# Side-chain preferences of a minibinder for a DUF995 domain-containing protein

## The proteins and the site

Target, a DUF995 domain-containing protein from Comamonadaceae (possibly a single domain of it): MRTFILYFLAAFLTTSAIAQSTVGELLDKGAKKLAKEDYLAMMPMRVQYQWPNRQGEGDLVFRADGSLSGSEHHYSSRSESPATGTHVLEDDGKWCMKKHMPVWNSRTDQCWHNYKLGDDYYGALSDDKGARAIKVKSISRVQ

Starting design, a 73-residue minibinder: MKTKEEVLKEVKEILKSGDPKAKEKIAEVVKKFLREVNPNGKLEMFYEDAANAAEDAEELVEDTEDFFADFLP

Predicted structure:
């Protein structure tokens, strides 16, 4: 019985390593929604993230002039694509981007809402309190 | 050709149906769509990897929404 409990706790901790929160749960814990000024203060902003499905990762730099560049990597195929594009910050903190990954013939046009809780950042596709928020690996200012 | 919104509606209907093969049917619908919109086969290959990793049909629908947001216009 105790061995299964320890195994269950270890499995739970593994699940927590890819934990999803809702926007509402983050706000309840004291998270703050990033405003336009918060993003601008971090530009040039390097964002490192794992895809929600955990099958790859991205490493992008976003610039105050509205450009973005970097790369994306699919683990199992070891395929990498450069990523280029543009981004726009709205006054309410909605952060929209158009991204092109030419090796994969992939284009996206998507908006994000980000939240800061302590030293951690989380991104969601909407600011609904029920929306899933995914932890970002890191955000840092590039020098 | 279907839009990504029409495909998402279709896969959610398959999920709601309670079909014991829902995950397999959802994956086939999405892979067919990805072959049509991404003929070099890269996105279908990435999606199959994600679909094989999903534990059930409900997780696969969530992963499909995220995949479409991450890789399609």
């Amino acid at each position: 019985m105790r061995t299964f409990i320890l195994y269950f706790l270890a499995a739970f901790l593994t699940t927590s390593a890819i934990a999803q929160s809702t926007v509402g749960e983050l706000l309840d814990k004291g998270a703050k929604k990033l405003a336009k000024e918060d993003y601008l203060a971090m530009m040039p902003m390097r964002v490192q993230y794992q895809w929600p499905n955990r099958q790859g990762e991205g490493d992008l730099v976003f610039r105050a002039d509205g450009s973005l560049s970097g790369s994306e990597h699919h683990y199992s195929s070891r395929s990498e694509s450069p990523a280029t594009g543009t981004h726009v910050l709205e006054d309410d903190g909605k952060w929209c981007m158009k991204k092109h990954m030419p090796v994969w013939n992939s284009r996206t046009d998507q908006c994000w809402h980000n939240y800061k809780l302590g030293d951690d950042y989380y991104g969601a596709l909407s600011d609904d309190k029920g929306a899933r928020a995914i932890k970002v690996k890191s955000i840092s200012r590039v020098q | 050709m279907k839009t990504k919104e029409e495909v998402l509606k279709e896969v959610k209907e398959i999920l709601k149906s309670g079909d014991p093969k829902a995950k397999e049917k959802i994956a086939e619908v999405v892979k067919k769509f990805l072959r049509e919109v991404n003929p070099n086969g890269k996105l279908e290959m990435f999606y199959e990897d994600a679909a094989n990793a999903a534990e059930d049909a409900e997780e696969l629908v969530e992963d499909t929404e995220d995949f479409f947001a991450d890789f399609l216009p």

The site is formed largely by target strands and loops. It presents aromatic side chains (W51, H74, W104), aliphatic ones (P52, M101, L125) and polar or charged groups, including R132 and a strand running through S106, R107 and T108. The starting binder meets this surface mainly with helices 3 and 4, while its loop residue N38 hydrogen-bonds to the backbone of target W104 and N105.

All structures and effects on binding are computed rather than measured, and may be mistaken. Each variant is made from the best design so far and compared with it, and every mutation is in the binder.

## Helix 3, helix 4 and the tail

F46M replaces a helix 3 phenylalanine that rests against target W51, H74 and W104. The variant scores far below the starting design and cannot be placed reliably on the target. Methionine is hydrophobic but flexible, and probably lacks the flat face that these target rings favor.

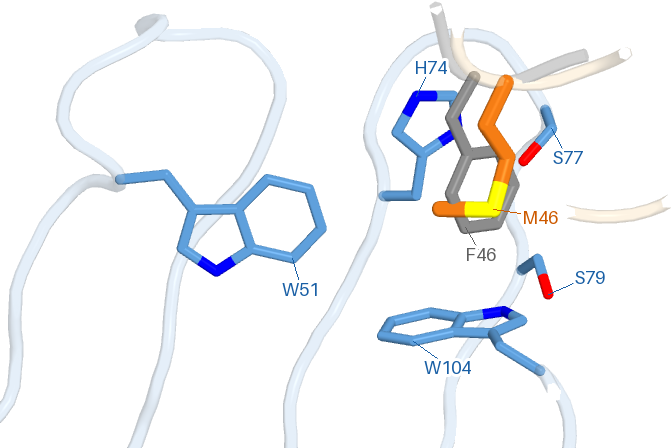
F46M near target W51, H74 and W104, with the old side chain in gray, the new one in orange and target residues in blue. These views use one predicted model apiece and draw its polar contacts as dashes; a bond that most other predictions lack is treated as absent in the text.

A69L enlarges a helix 4 alanine that touches target Q110 and L125 and hydrogen-bonds through its backbone to target T108. This variant scores below the starting design. The leucine adds contact with target P52, and its backbone bond moves to target Q110. Binder D66 and D70 gain contacts while binder M45, F46 and D49 lose some, suggesting that the added bulk shifts the binder at the expense of helix 3.

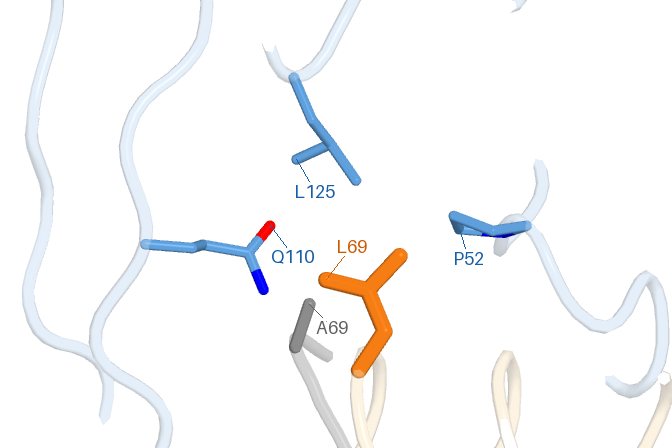
A69L beside target P52, Q110 and L125.

In the C-terminal tail, L72V shortens a leucine that only grazes target R107, T108 and D109. It scores far below the starting design, with no dependable binding mode. Such light contacts do not explain so large a drop.

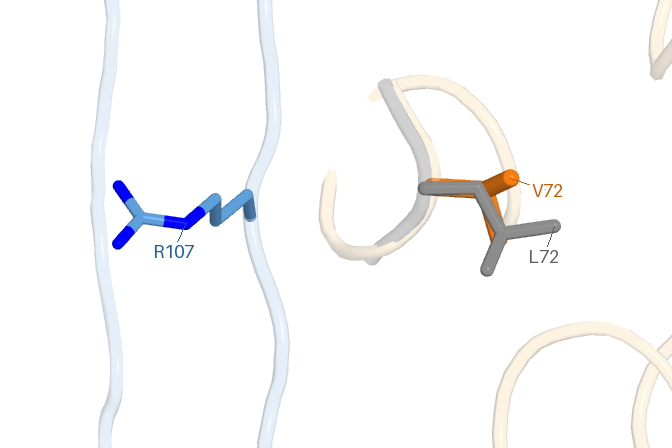
L72V beside target R107.

D66Y/D70Y/F71E alters helix 4 at three positions. Binder D66 touches target P52 and forms a salt bridge with target R132, while binder D70 lies loosely against target P52, M101, T108 and W112. Binder F71 contacts target W51, M101 and W104, and its backbone bonds to target S106. The combination scores far below the starting design, and its placement is uncertain. Putting a carboxylate among hydrophobic side chains may be costly, but the three effects cannot be separated.

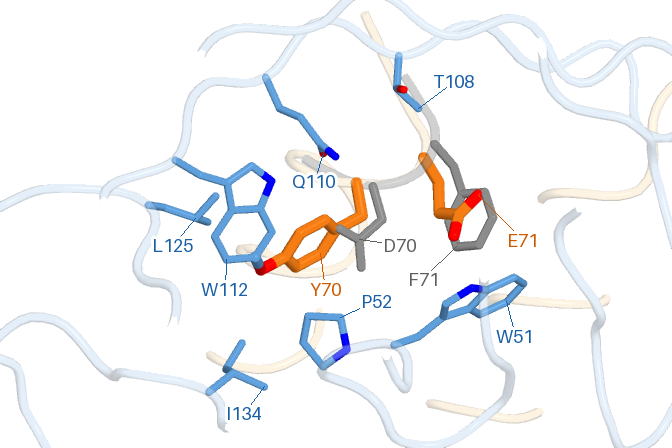
D70Y and F71E among target W51, P52, T108, Q110 and W112.

F71H exchanges the same phenylalanine, seated against target W51, M101 and W104, for a smaller, more polar ring. The result scores far below the starting design. Histidine retains target W51 and the backbone bond to S106 but loses M101 and W104. As with A69L, binder D66 and D70 gain contacts while helix 3 loses some. The lost hydrophobic contact appears to go uncompensated in this design.

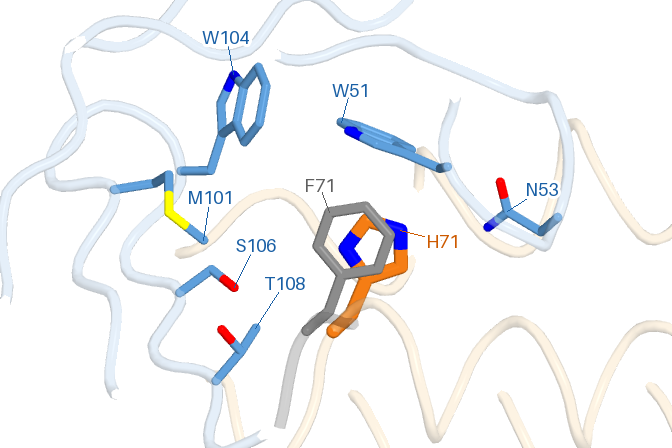
F71H with target W51, M101, W104 and S106.

## Helix 1, the target strand and the aromatic cluster

L15Y changes a helix 1 leucine that has no persistent contact with the target. The variant scores above the starting design and becomes the best design so far. The tyrosine makes no lasting contact either, so any benefit is presumably indirect, perhaps through the packing of the binder's own helices.

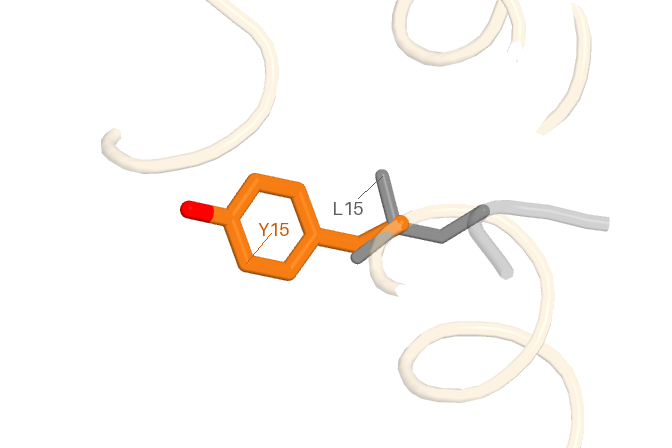
L15Y, with no target residue near enough to be drawn.

L72I substitutes an isomer for the tail leucine, whose backbone now hydrogen-bonds to target T108. It scores far below the L15Y design. The isoleucine only brushes target R107 and T108, and binder M45 loses contact with target S77. Isoleucine and valine both branch at the β-carbon, which may restrict how the tail lies along the target strand.

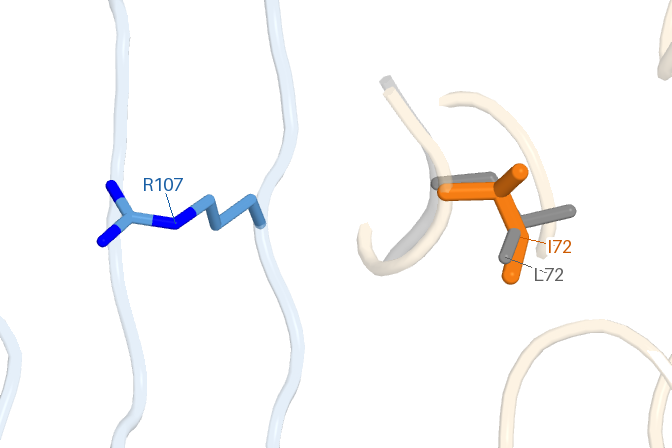
L72I next to target R107.

F46L places a branched aliphatic side chain where the phenylalanine meets target W51, H74 and W104. Scoring far below the L15Y design, the variant has no well-defined position on the target. As with methionine, hydrophobicity alone seems insufficient here.

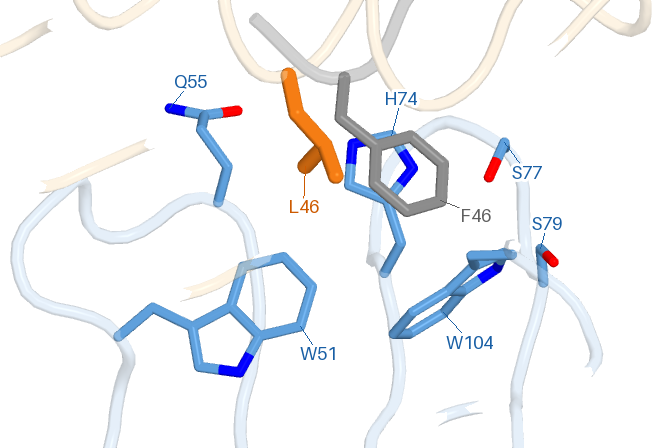
F46L facing target W51, Q55, H74 and W104.

P73D replaces the binder's terminal proline, which leans on target R107. This variant scores above the L15Y design, and the mutation is carried forward. Binder D73 touches target R107 and T108, and both binder L72 and D73 now form main-chain hydrogen bonds with the backbone of target R107. Removing proline frees an amide NH and relaxes the chain, which probably lets the tail pair with the strand. A negative charge may also suit the nearby arginine, although no salt bridge is modelled.

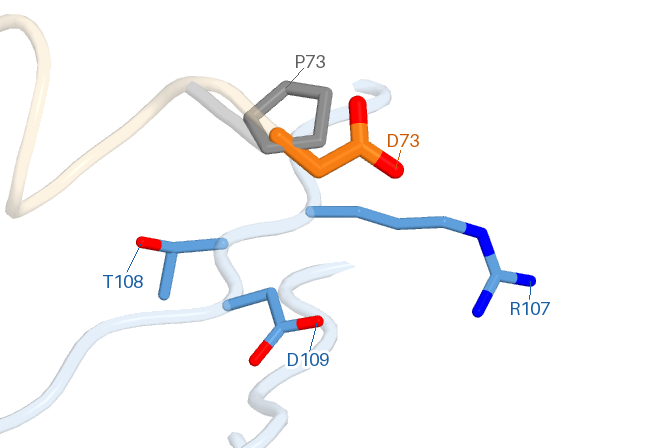
P73D alongside target R107, T108 and D109.

F71H is next made in the L15Y/P73D design, where the phenylalanine still contacts target W51, M101 and W104 and bonds through its backbone to S106. It scores far below that design, and no reliable complex emerges. The added tail bonds apparently do not offset the change of ring.

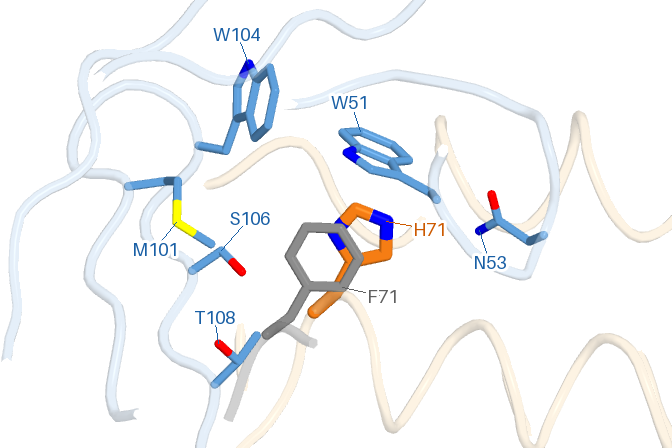
F71H amid target W51, N53, M101, W104 and S106.

## Helix 1 and the contact faces of helices 3 and 4

K12E reverses a charge on helix 1, at a position without sustained target contact. The variant scores far below the best design so far, and its binding mode is unresolved. Interface contacts offer no explanation, although another carboxylate might disturb charge pairing within an already acidic binder.

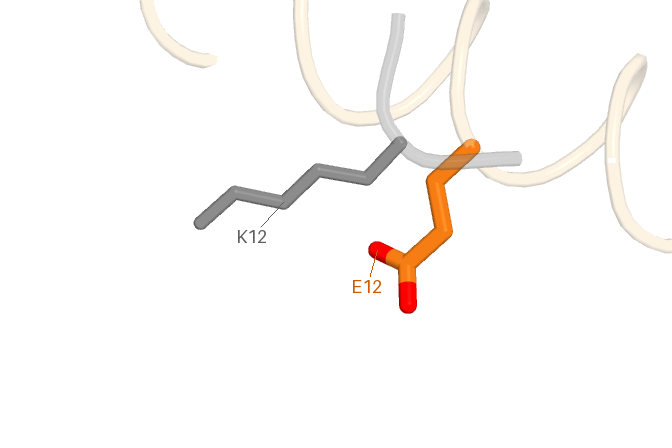
K12E laid onto the earlier design's pose, with no target residue close enough to show.

K12E/K42Y/D56S combines that reversal with changes to binder K42, which touches target S79 and W104 from helix 3, and binder D56, a loop residue with no stable target contact. It too scores far below the best design so far and lacks a reliable placement. Since K12E alone causes a large drop, the result says little about the other two mutations.

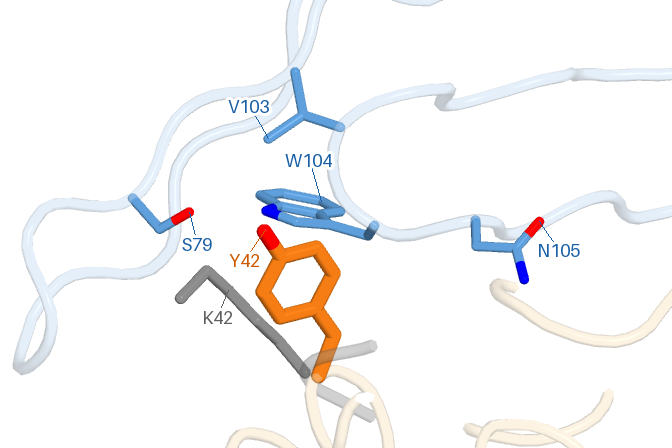
K42Y laid onto the earlier design's pose, near target S79, V103, W104 and N105.

F46I puts a β-branched residue in place of the ring that contacts target W51, H74 and W104. The score falls far below that of the best design so far. Isoleucine reaches target H74 and W104 but not W51. Binder K42 also loses target S79, and binder L72 loses its main-chain bond to target R107, so an incomplete fit here may unsettle distant contacts.

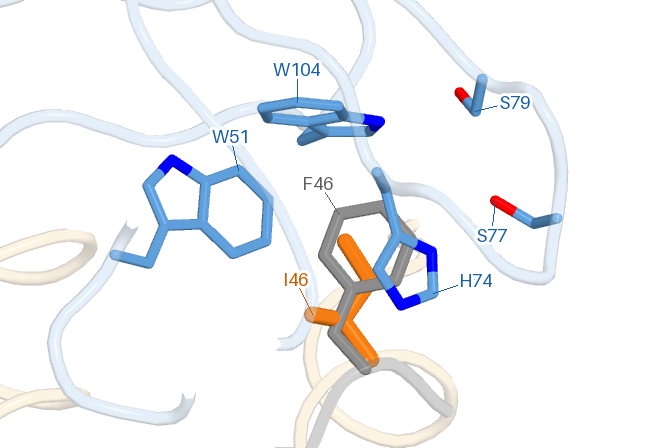
F46I with target W51, H74, S79 and W104.

K42Y/D66F/F71H changes both contact helices. Beforehand, binder K42 touches target S79 and W104, binder D66 meets target P52 and pairs with R132, and binder F71 sits against target W51, M101 and W104. The variant scores above the L15Y/P73D design, and all three mutations are carried forward.

Binder F66 trades the salt bridge for broad contact with target P52, W112, L125, R132 and I134. Binder H71 keeps target W51 and the bond to S106, gives up M101 and W104, and adds a main-chain bond with R107. Binder Y42 touches only target W104. Elsewhere, binder N40 gains a hydrogen bond to the backbone of target W104, and binder E62 loses a backbone bond to target R132. Burial of the largely hydrophobic patch around target W112 plausibly compensates for a histidine that scores poorly alone, though this variant cannot apportion the credit.

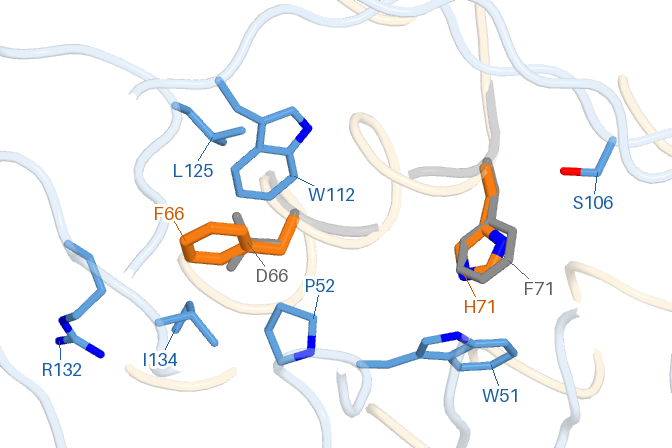
F71H and D66F with target W51, P52, S106, W112, L125, R132 and I134.

## The surfaces around target W112, Q55 and W51

F66E introduces a carboxylate where the ring lies against target P52, W112, L125, R132 and I134. It scores far below the best design so far, with no trustworthy docking arrangement. Glutamate could in principle pair with target R132, but probably cannot replace the nonpolar contact.

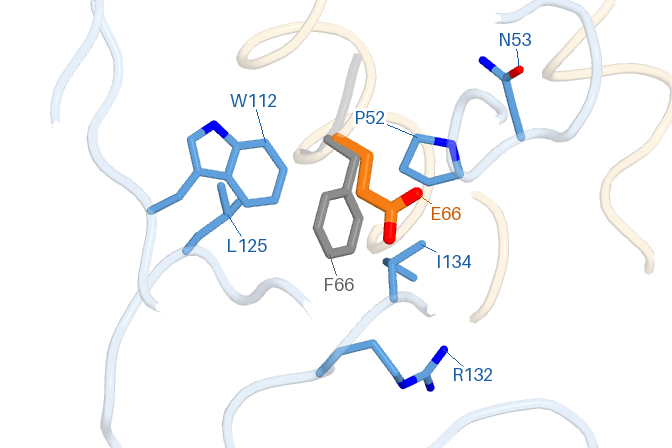
F66E laid onto the earlier design's pose, among target P52, W112, L125, R132 and I134.

A53L enlarges a binder helix 3 alanine in marginal contact with target R54 and Q55. This variant scores far below the best design so far. The leucine merely skims target Q55. Crowding is possible, but the contacts do not account for the size of the loss.

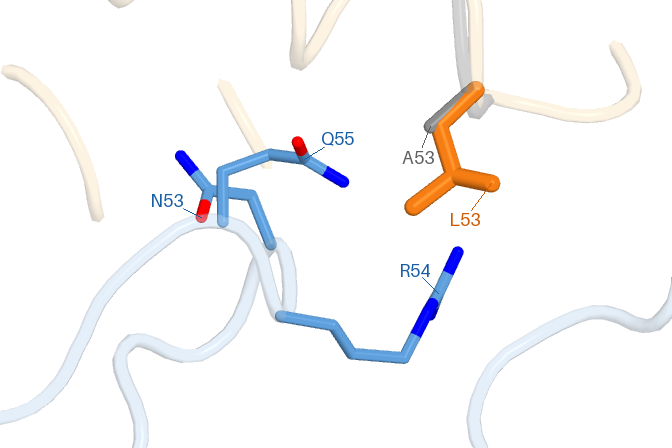
Binder mutation A53L near target N53, R54 and Q55.

F46S leaves a small hydroxyl-bearing side chain where the ring meets target W51, H74 and W104. It scores far below the best design so far and yields no settled complex. Serine likely leaves the space between the target rings unfilled.

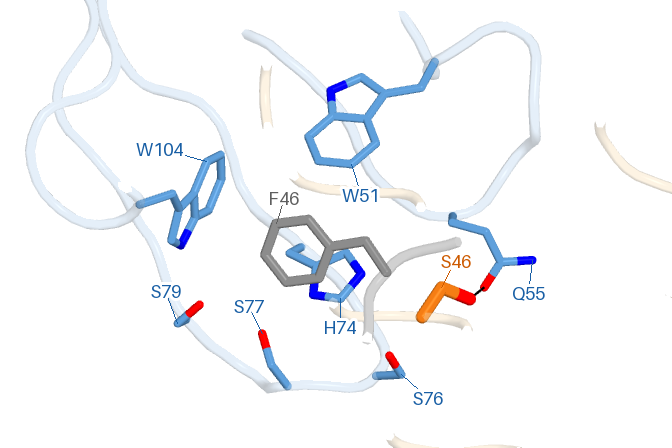
F46S opposite target W51, H74, S76 and W104.

F66D restores the starting aspartate in place of the ring that covers target P52, W112, L125, R132 and I134. The reversion scores far below the best design so far, and its position on the target is uncertain. Because binder Y42 and H71 remain, this isolates F66 as necessary to the triple mutation's advantage, probably through hydrophobic burial. It does not show whether the other two help.

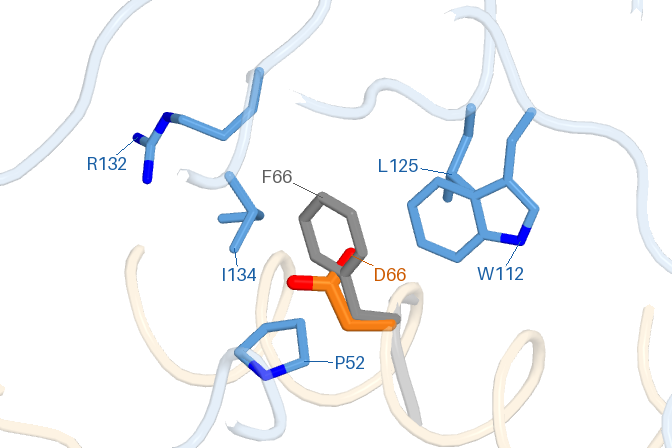
F66D laid onto the earlier design's pose, with target P52, W112, L125, R132 and I134.

F46T/A50L/L72A changes the ring that contacts target W51, H74 and W104, a helix 3 alanine touching target N53, and the tail leucine whose backbone pairs with target R107. Together they score far below the best design so far, without a reliable binding mode. Loss of the ring could suffice, given the single mutations at binder position 46, so the effects of A50L and L72A remain unknown.

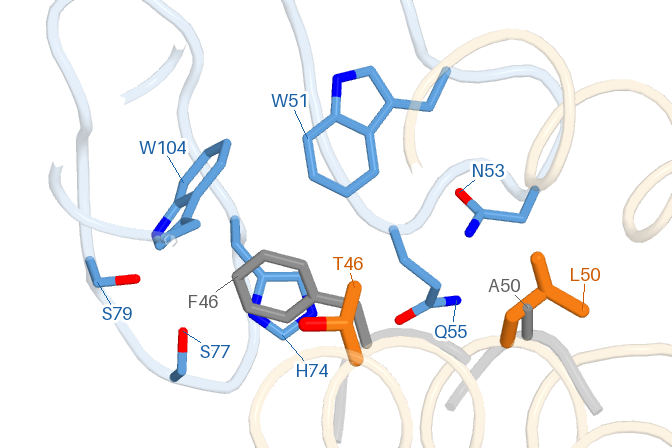
F46T and A50L near target W51, N53, Q55, H74 and W104.

## The whole interface

The best design overall is L15Y/K42Y/D66F/F71H/P73D, which scores far above the starting design and has a confidently predicted interface.

Final sequence: MKTKEEVLKEVKEIYKSGDPKAKEKIAEVVKKFLREVNPNGYLEMFYEDAANAAEDAEELVEDTEFFFADHLD

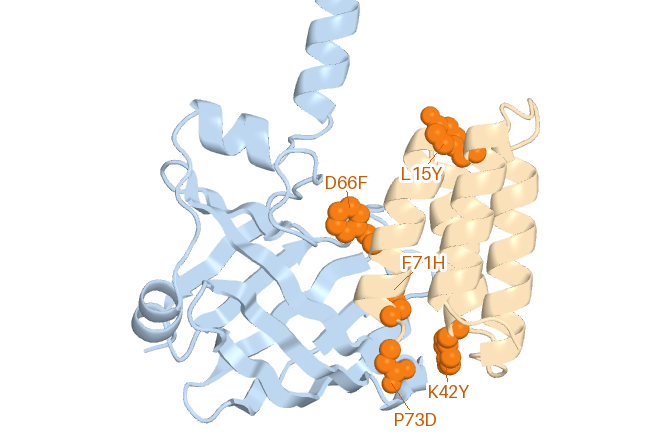
The final complex, with the target in pale blue, the binder in pale orange and side chains that differ from the start as orange spheres.

The predictions favor two aromatic anchors on the binder. F46 sits among target W51, H74 and W104, where methionine, leucine, isoleucine and serine all score far lower. F66 covers the patch formed by target P52, W112, L125, R132 and I134, where neither acidic residue can stand in for it. At binder position 71, phenylalanine is favored over histidine when position 66 is aspartate, and histidine appears in an improved design only alongside F66 and Y42.

Polar contacts surround these anchors in the model. The backbone of binder residues 71 to 73 pairs with target R107, with aspartate favored over proline at the terminus. Binder N38 and N40 bond to the target backbone at W104, binder D49 bonds to target H74 and S76, and binder E59 and E62 form salt bridges with target R54 and R132, respectively, although no variant tests these five residues.

Away from the interface, the predictions prefer tyrosine to leucine at binder position 15 and lysine to glutamate at 12. At the interface, predicted binding is best served by keeping both phenylalanine anchors and avoiding β-branched residues at binder position 72 and the bulk of leucine at 53 and 69.